The target is a HalOD1 output domain-containing protein from Haloarculaceae.

Target sequence: MASESSRTPGGASGLDRADPGDVIEDVAQVEDGRTLYIAHHDVEEDGLTVTLSLALAAAADSSPTEFLPRFQEYVDPDALDRMFRPQPNGDLRKGGPFQLSIEEYDVEIFNTGRIEIRE

Starting minibinder: PTDEEIVRAKLYELMEMVKNGDDPEVIDELFAQLFAEFPLKLIQKVLDGVLKEMSKKDMEKMLKGFNKGYQIYMRRKRRREAREKGLIPN

A model of the two together, with the target as the first chain:
Amino acid sequence: MASESSRTPGGASGLDRADPGDVIEDVAQVEDGRTLYIAHHDVEEDGLTVTLSLALAAAADSSPTEFLPRFQEYVDPDALDRMFRPQPNGDLRKGGPFQLSIEEYDVEIFNTGRIEIRE
Amino acid sequence: PTDEEIVRAKLYELMEMVKNGDDPEVIDELFAQLFAEFPLKLIQKVLDGVLKEMSKKDMEKMLKGFNKGYQIYMRRKRRREAREKGLIPN
Repeated sequence: MASESSRTPGGASGLDRADPGDVIEDVAQVEDGRTLYIAHHDVEEDGLTVTLSLALAAAADSSPTEFLPRFQEYVDPDALDRMFRPQPNGDLRKGGPFQLSIEEYDVEIFNTGRIEIRE
Repeated sequence: PTDEEIVRAKLYELMEMVKNGDDPEVIDELFAQLFAEFPLKLIQKVLDGVLKEMSKKDMEKMLKGFNKGYQIYMRRKRRREAREKGLIPN
């Protein structure tokens, strides 16, 4: 079982400093030996790509501005945001999780706003 | 002043607007204008430093503005390029 100490944000709660790693809610080891990072997008807000980019940056231990422009190499960020944009009637999008690969990361985005990143 | 000094001054102005709770659409547009004037890598370099001076909540708002502004800039750029190629009306 993978140690929680590998790249986990060790209880750092930035009360007075910015910490992009706070978007990661949980880190776990899955059965195949990969690391699972869990983040959450508020389905009542637009801008899923901001949350996803912050989560990927945290998983990659890189700067928060680095992943946002790179999305264009793998996915149209406008299309992704439209897919998860809040609906006027409040309904959640239907269907199973949306799946994509960004660099070495396998990403699943659930209708509830849960984001799972596997490396 | 150098491009870096200009970008820093503009990003500090945006930081103050975020702290003051200014209209997000104005913040988004100012970010879009910044991307139109300066290279992405320069903006990223300076913004990473500015974010370290912000509270977590303000940093998240700043990054939302950065992201939305980039989307606006790229949409305008792609649309201009499509018009130049004759793929959509002028």

Every structure and outcome here is a computer prediction, not a lab measurement.

## Step 1: Leu63Thr

Q: How does Leu63Thr alter the binder's interaction with the target?

A: The predicted interaction is diminished. Leu63, on the binder's fourth helix, rests against the target's Leu54. With threonine, no reliable binding pose emerges, perhaps because it is too small and polar for that greasy spot. Leucine stays.

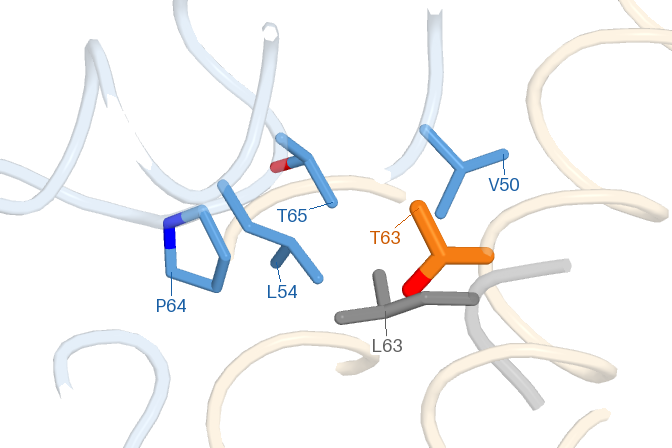
Leu63Thr, old side chain gray and new orange, with target Val50, Leu54, Pro64 and Thr65 in blue. Throughout, dashed lines are the polar contacts of just the one model drawn; the description keeps to bonds found in a majority of the models.

## Step 2: Asn67Asp

Q: How would you describe the impact of Asn67Asp on binding?

A: Strongly positive, by prediction. Asparagine leans on target Val50, whereas aspartate hydrogen-bonds to target Thr49 and Gln72 and touches Leu68. Its carboxylate is a good hydrogen-bond acceptor, which probably suits these polar partners. This becomes the best design so far.

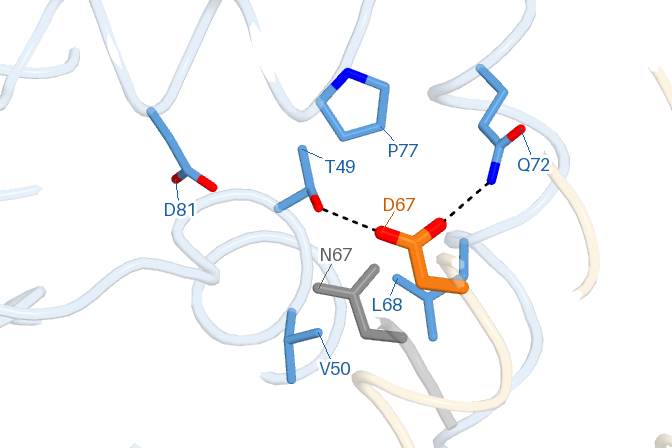
Asn67Asp with target Thr49, Val50, Leu68 and Gln72.

## Step 3: Leu40Lys and company

Q: With Leu40Lys, Leu51Tyr, Phe66Leu and Asp67Ser, does the binder become less sticky?

A: Yes, far less sticky in the prediction, with no dependable pose. The swaps disturb packing against target Pro64, Thr65, Leu68 and Pro69 and remove the new aspartate. No single culprit can be identified, and all are dropped.

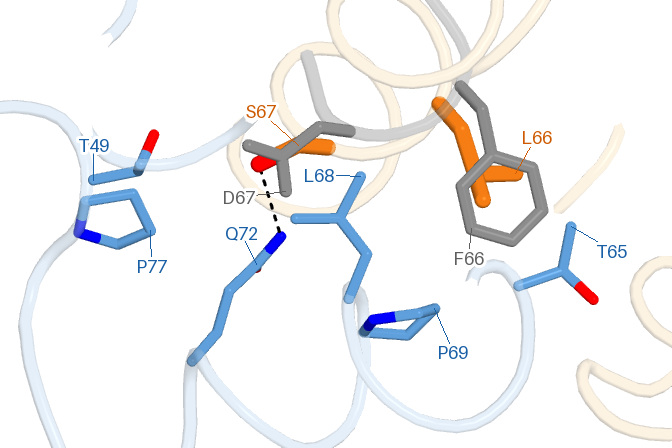
Asp67Ser and Phe66Leu with target Thr49, Leu68, Pro69 and Gln72.

## Step 4: Gln71Glu

Q: Does Gln71Glu compromise binding?

A: Yes, predicted binding is badly compromised. Glutamine hydrogen-bonds to target Asp76. Glutamate cannot donate that bond and brings negative charge near target Asp76 and Asp78, so repulsion is a likely cause. Glutamine stays.

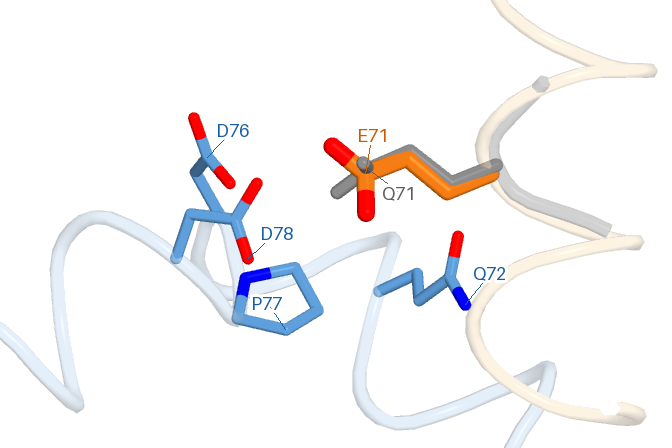
Gln71Glu with target Asp76 and Asp78.

## Step 5: Glu60Arg

Q: Is Glu60Arg an upgrade?

A: Yes, a predicted upgrade. Glutamate only grazes target Val50 and Leu54, while arginine, a long hydrogen-bond donor, reaches target Thr51. Its positive charge may also suit the acidic surface nearby. Binder Lys64 gains a salt bridge to target Asp46, though binder Asp67 loses its bonds to target Gln72. The swap joins the best design so far.

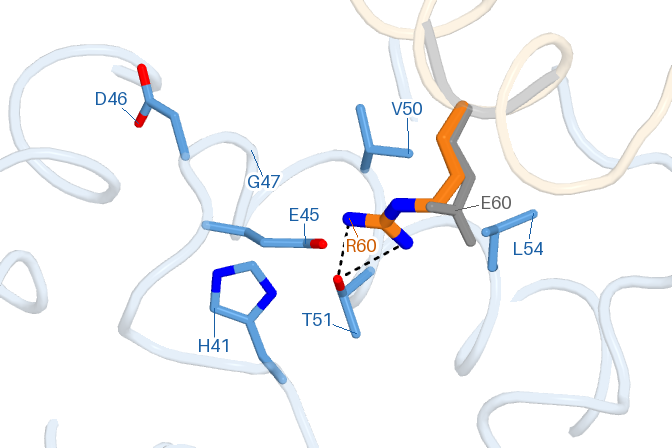
Glu60Arg, old binder laid onto the new pose, with target Asp46, Val50, Thr51 and Leu54.

## Step 6: Met74Lys

Q: Say we engineer in Met74Lys. Gain, loss or no real change?

A: A predicted loss. Methionine brushes target Gln72, and lysine finds no lasting partner. The harm may be indirect: binder Asp67 trades target Thr49 for Gln72, and binder Leu51 leaves target Pro64. Methionine stays.

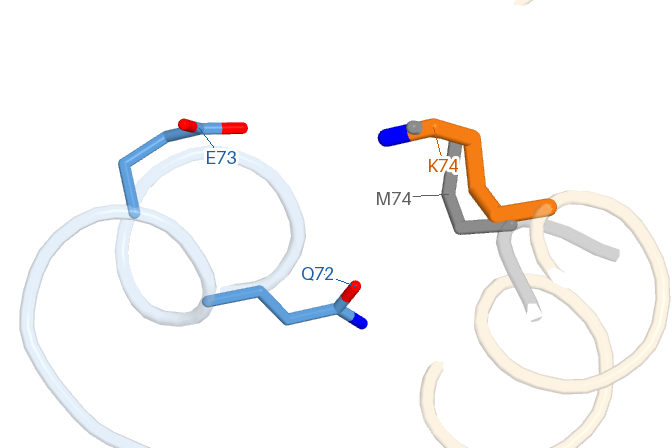
Met74Lys with target Gln72 and Glu73.

## Step 7: Gln71Val

Q: How does Gln71Val alter the interaction?

A: It leaves the modelled interaction essentially unaltered. Glutamine now lies against target Gln72 and Pro77, and valine keeps the proline contact, suggesting that a polar side chain is optional here. The swap is set aside.

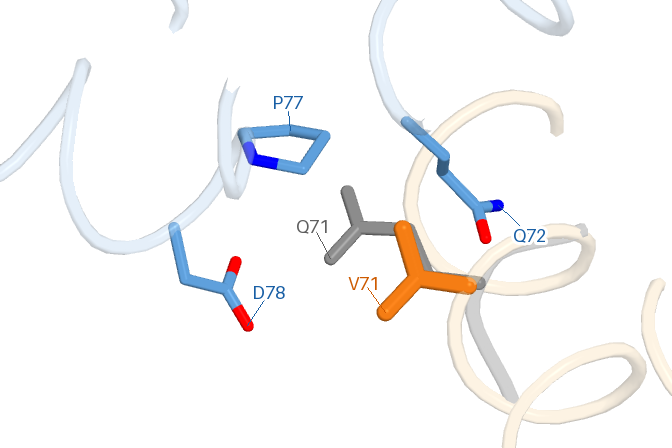
Gln71Val with target Gln72, Pro77 and Asp78.

## Step 8: Met15Lys

Q: What is the impact of Met15Lys on binding?

A: Negligible, the prediction suggests. Neither side chain at this spot on the binder's first helix makes sustained contact with the target. Methionine stays.

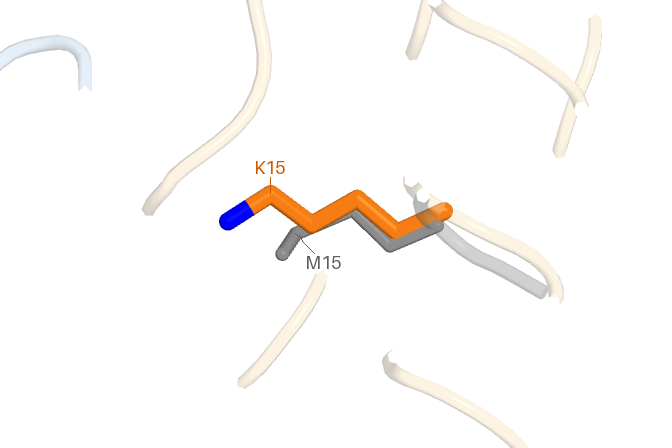
Met15Lys, with no target residue close enough to draw.

## Step 9: Leu51Tyr and company

Q: Do Leu51Tyr, Ser55Gly, Arg60Leu and Phe66Glu make the binder less sticky?

A: Yes, predicted binding falls sharply, and the pose becomes uncertain. Leucine cannot reproduce arginine's bond to target Thr51, and glutamate puts charge where phenylalanine covers target Leu68 and Pro69. Either could contribute, and none of the swaps is kept.

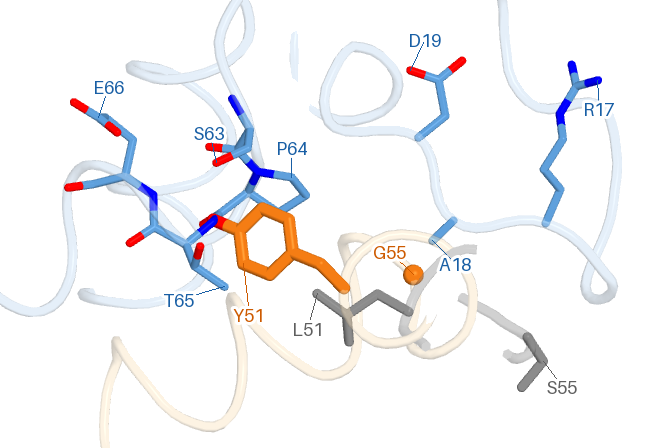
Leu51Tyr and Ser55Gly, laid onto the earlier pose, with target Arg17, Ala18 and Pro64.

## Step 10: Lys64Asn

Q: Does Lys64Asn compromise binding?

A: No, predicted binding is intact. Lysine's salt bridge with target Asp46 gives way to faint contact with target Gly47 and Val50, so the bridge seems dispensable. The best design so far is unchanged.

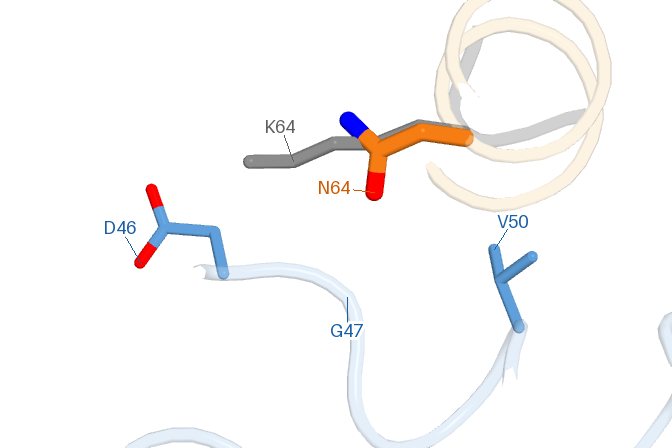
Lys64Asn with target Asp46, Gly47 and Val50.

## Step 11: Leu51Asp and company

Q: Are Leu51Asp, Arg60Tyr, Phe66Trp and Tyr70His an upgrade?

A: No, a large predicted downgrade, with no convincing pose. The original residues cover target Pro64, Leu68 and Pro69 and bond to target Thr51. Added charge and altered ring shapes may spoil that fit. The set is discarded.

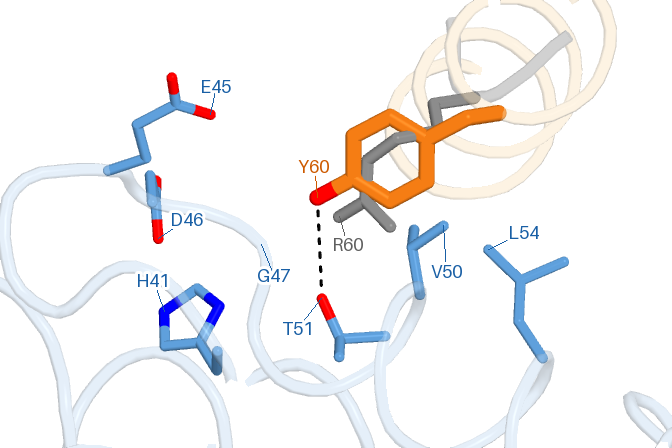
Arg60Tyr with target Val50, Thr51 and Leu54.

## Step 12: Lys56Arg

Q: Say we introduce Lys56Arg. Gain, loss or no real change?

A: No real change is predicted. Both positive side chains form a salt bridge with target Asp22. A new backbone hydrogen bond to target Asp16 may be offset by packing lost elsewhere. Lysine stays.

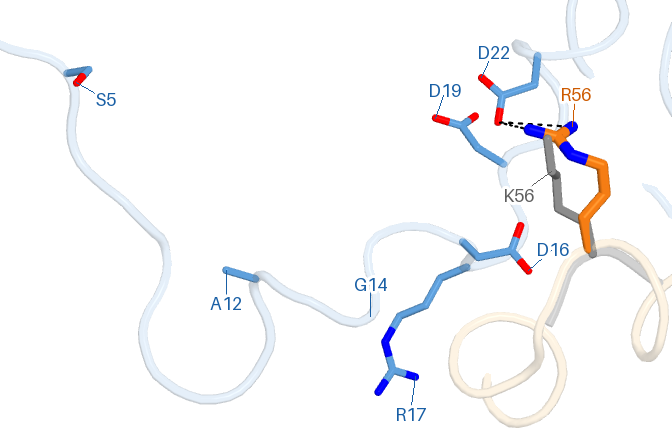
Lys56Arg with target Asp16 and Asp22.

## Step 13: Leu40Val and company

Q: How do Leu40Val, Asp48Glu, Leu63Phe and Gln71Glu alter the interaction?

A: The computed interaction is greatly diminished, leaving no trustworthy pose. Gln71Glu already hurts alone. Phenylalanine may also crowd leucine's niche among target Val50, Leu54 and Leu68, and glutamate may overshoot aspartate's bonds to target Ser63 and Thr65. All are dropped.

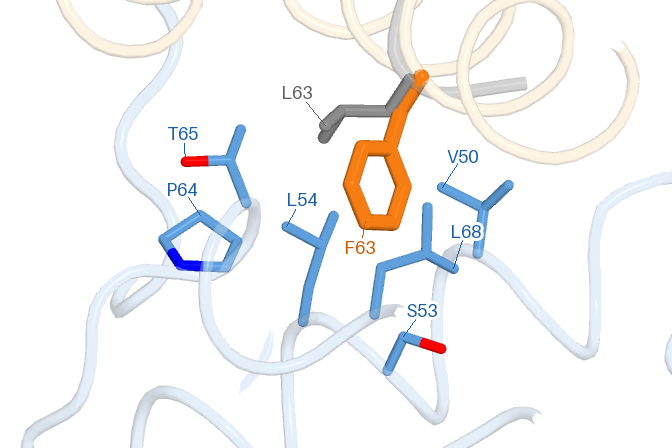
Leu63Phe with target Val50, Leu54 and Leu68.

## Step 14: Met74Val

Q: How would you describe the impact of Met74Val?

A: Negligible, by prediction. Both side chains merely skim target Gln72, so this edge position appears to tolerate valine better than the charged lysine. Methionine stays.

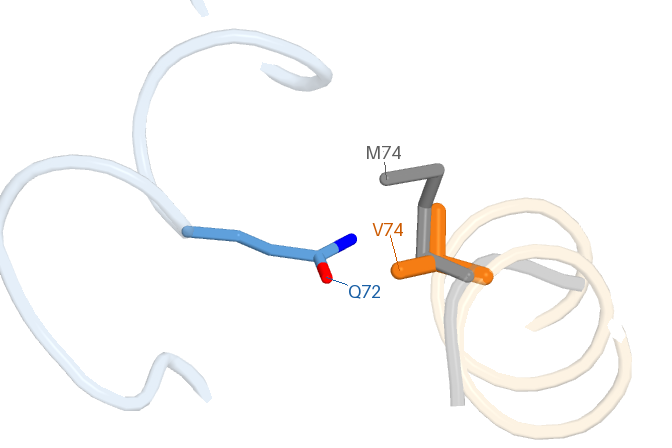
Met74Val with target Gln72.

## Step 15: Met54Tyr and company

Q: With Met54Tyr, Lys64Asn, Gly65Ala and Gln71Val, does the binder become less sticky?

A: No, it is predicted to become stickier. Binder Val71 rests on target Gln72 and Pro77, binder Asp67 also reaches that proline, and binder Arg75 gains a salt bridge to target Asp76. Meanwhile, Met54Tyr gives up a backbone bond to target Ala18, and Lys64Asn the bridge to target Asp46.

Alanine makes no regular target contact but may steady the fourth helix. Lys64Asn and Gln71Val each change little alone, and the others are untested singly, so credit goes to the combination. All four enter the best design so far.

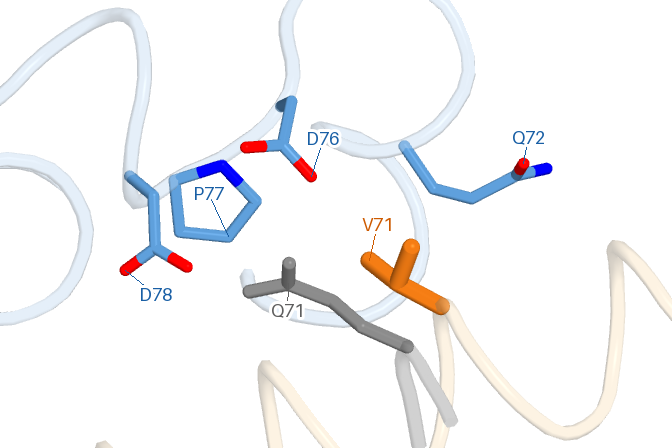
Gln71Val with target Gln72, Asp76 and Pro77.

## Step 16: Asp48Val and company

Q: Do Asp48Val, Leu51Asn, Ser55Leu and Val71Ile compromise binding?

A: Yes, severely in the prediction. The binder shifts, and none of the four new residues keeps hold of the target. Losing hydrogen bonds to target Ser63 and Thr65 and packing against target Pro64 and Pro77 plausibly explains this. The set is rejected.

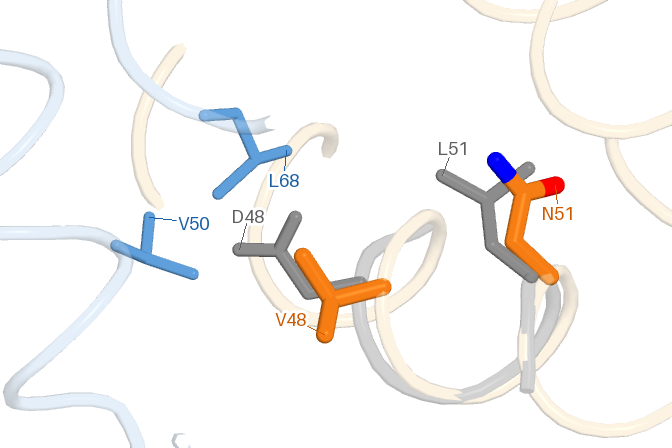
Asp48Val and Leu51Asn, old binder laid onto the new pose, with target Val50 and Leu68.

## Step 17: Leu47Glu and company

Q: Are Leu47Glu, Asp48Thr, Leu63Lys and Phe66Val an upgrade?

A: No, a steep predicted downgrade, without a credible pose. Three swaps alter contacts with target Thr65, while lysine replaces a leucine nestled among target Val50, Leu54, Pro64 and Leu68. Burying charge there is probably costly, though its share is unknown. None is kept.

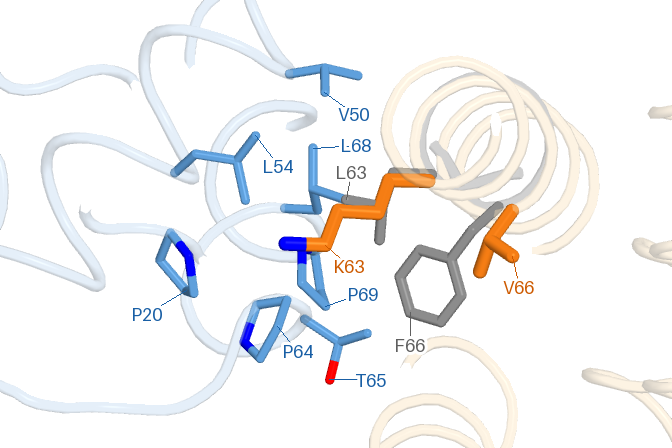
Leu63Lys and Phe66Val, laid onto the earlier pose, with target Val50, Leu54, Leu68 and Pro69.

## Step 18: Asp48Val

Q: Say we make Asp48Val alone. Gain, loss or no real change?

A: A large predicted loss. Aspartate hydrogen-bonds to target Ser63 and Thr65, including the latter's backbone. Valine's side chain cannot, and it meets target Leu68 in a different pose. Those bonds probably anchor the binder's third helix, and this swap alone could account for step 16. Aspartate stays.

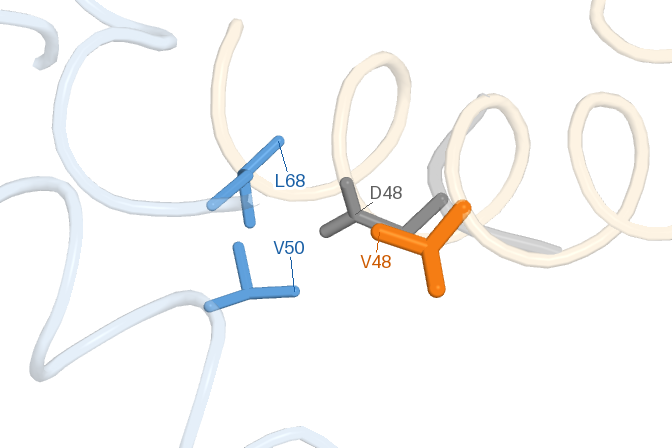
Asp48Val, old binder laid onto the new pose, with target Val50 and Leu68.

## Step 19: Gln44Lys and company

Q: How do Gln44Lys, Leu51Val, Tyr70Ala and Arg75Glu alter the interaction?

A: The predicted interaction is much diminished, and the binder cannot be placed reliably. The swaps replace a glutamine bonded to target Thr65's backbone, shrink side chains covering target Pro64 and Pro69, and reverse the charge facing target Asp76. Any of these may matter, and all are dropped.

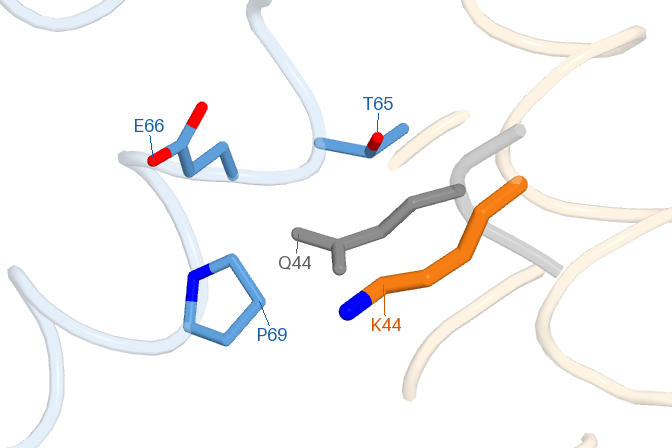
Gln44Lys with target Thr65, Glu66 and Pro69.

## What this target wants

The best design overall comes from step 15 and is predicted to bind far better than the start. It carries Met54Tyr, Glu60Arg, Lys64Asn, Gly65Ala, Asn67Asp and Gln71Val.

Final sequence: PTDEEIVRAKLYELMEMVKNGDDPEVIDELFAQLFAEFPLKLIQKVLDGVLKEYSKKDMRKMLNAFDKGYVIYMRRKRRREAREKGLIPN

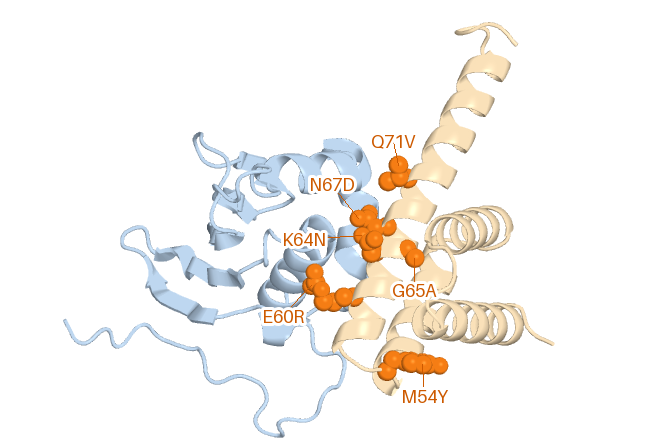
The final complex, target pale blue and binder pale orange, with changed side chains as orange spheres.

The predictions favor a hydrophobic center on the binder's third and fourth helices. Binder Leu63 fits among target Val50, Leu54 and Leu68, while binder Leu40, Leu47, Leu51, Phe66 and Tyr70 cover the target stretch from Pro64 to Pro69. Of these binder residues, only Leu63 is tested alone.

Around that center, they favor well-placed hydrogen bonds: aspartate at binder position 48 for target Ser63 and Thr65, aspartate at 67 for target Thr49, and arginine at 60 for target Thr51. Positive side chains at binder positions 56 and 75 pair with target Asp22 and Asp76, and an uncharged glutamine or valine suits position 71.

The predictions disfavor threonine at binder position 63, valine at 48, negative charge at 71, lysine at 74, and changing several central contacts at once.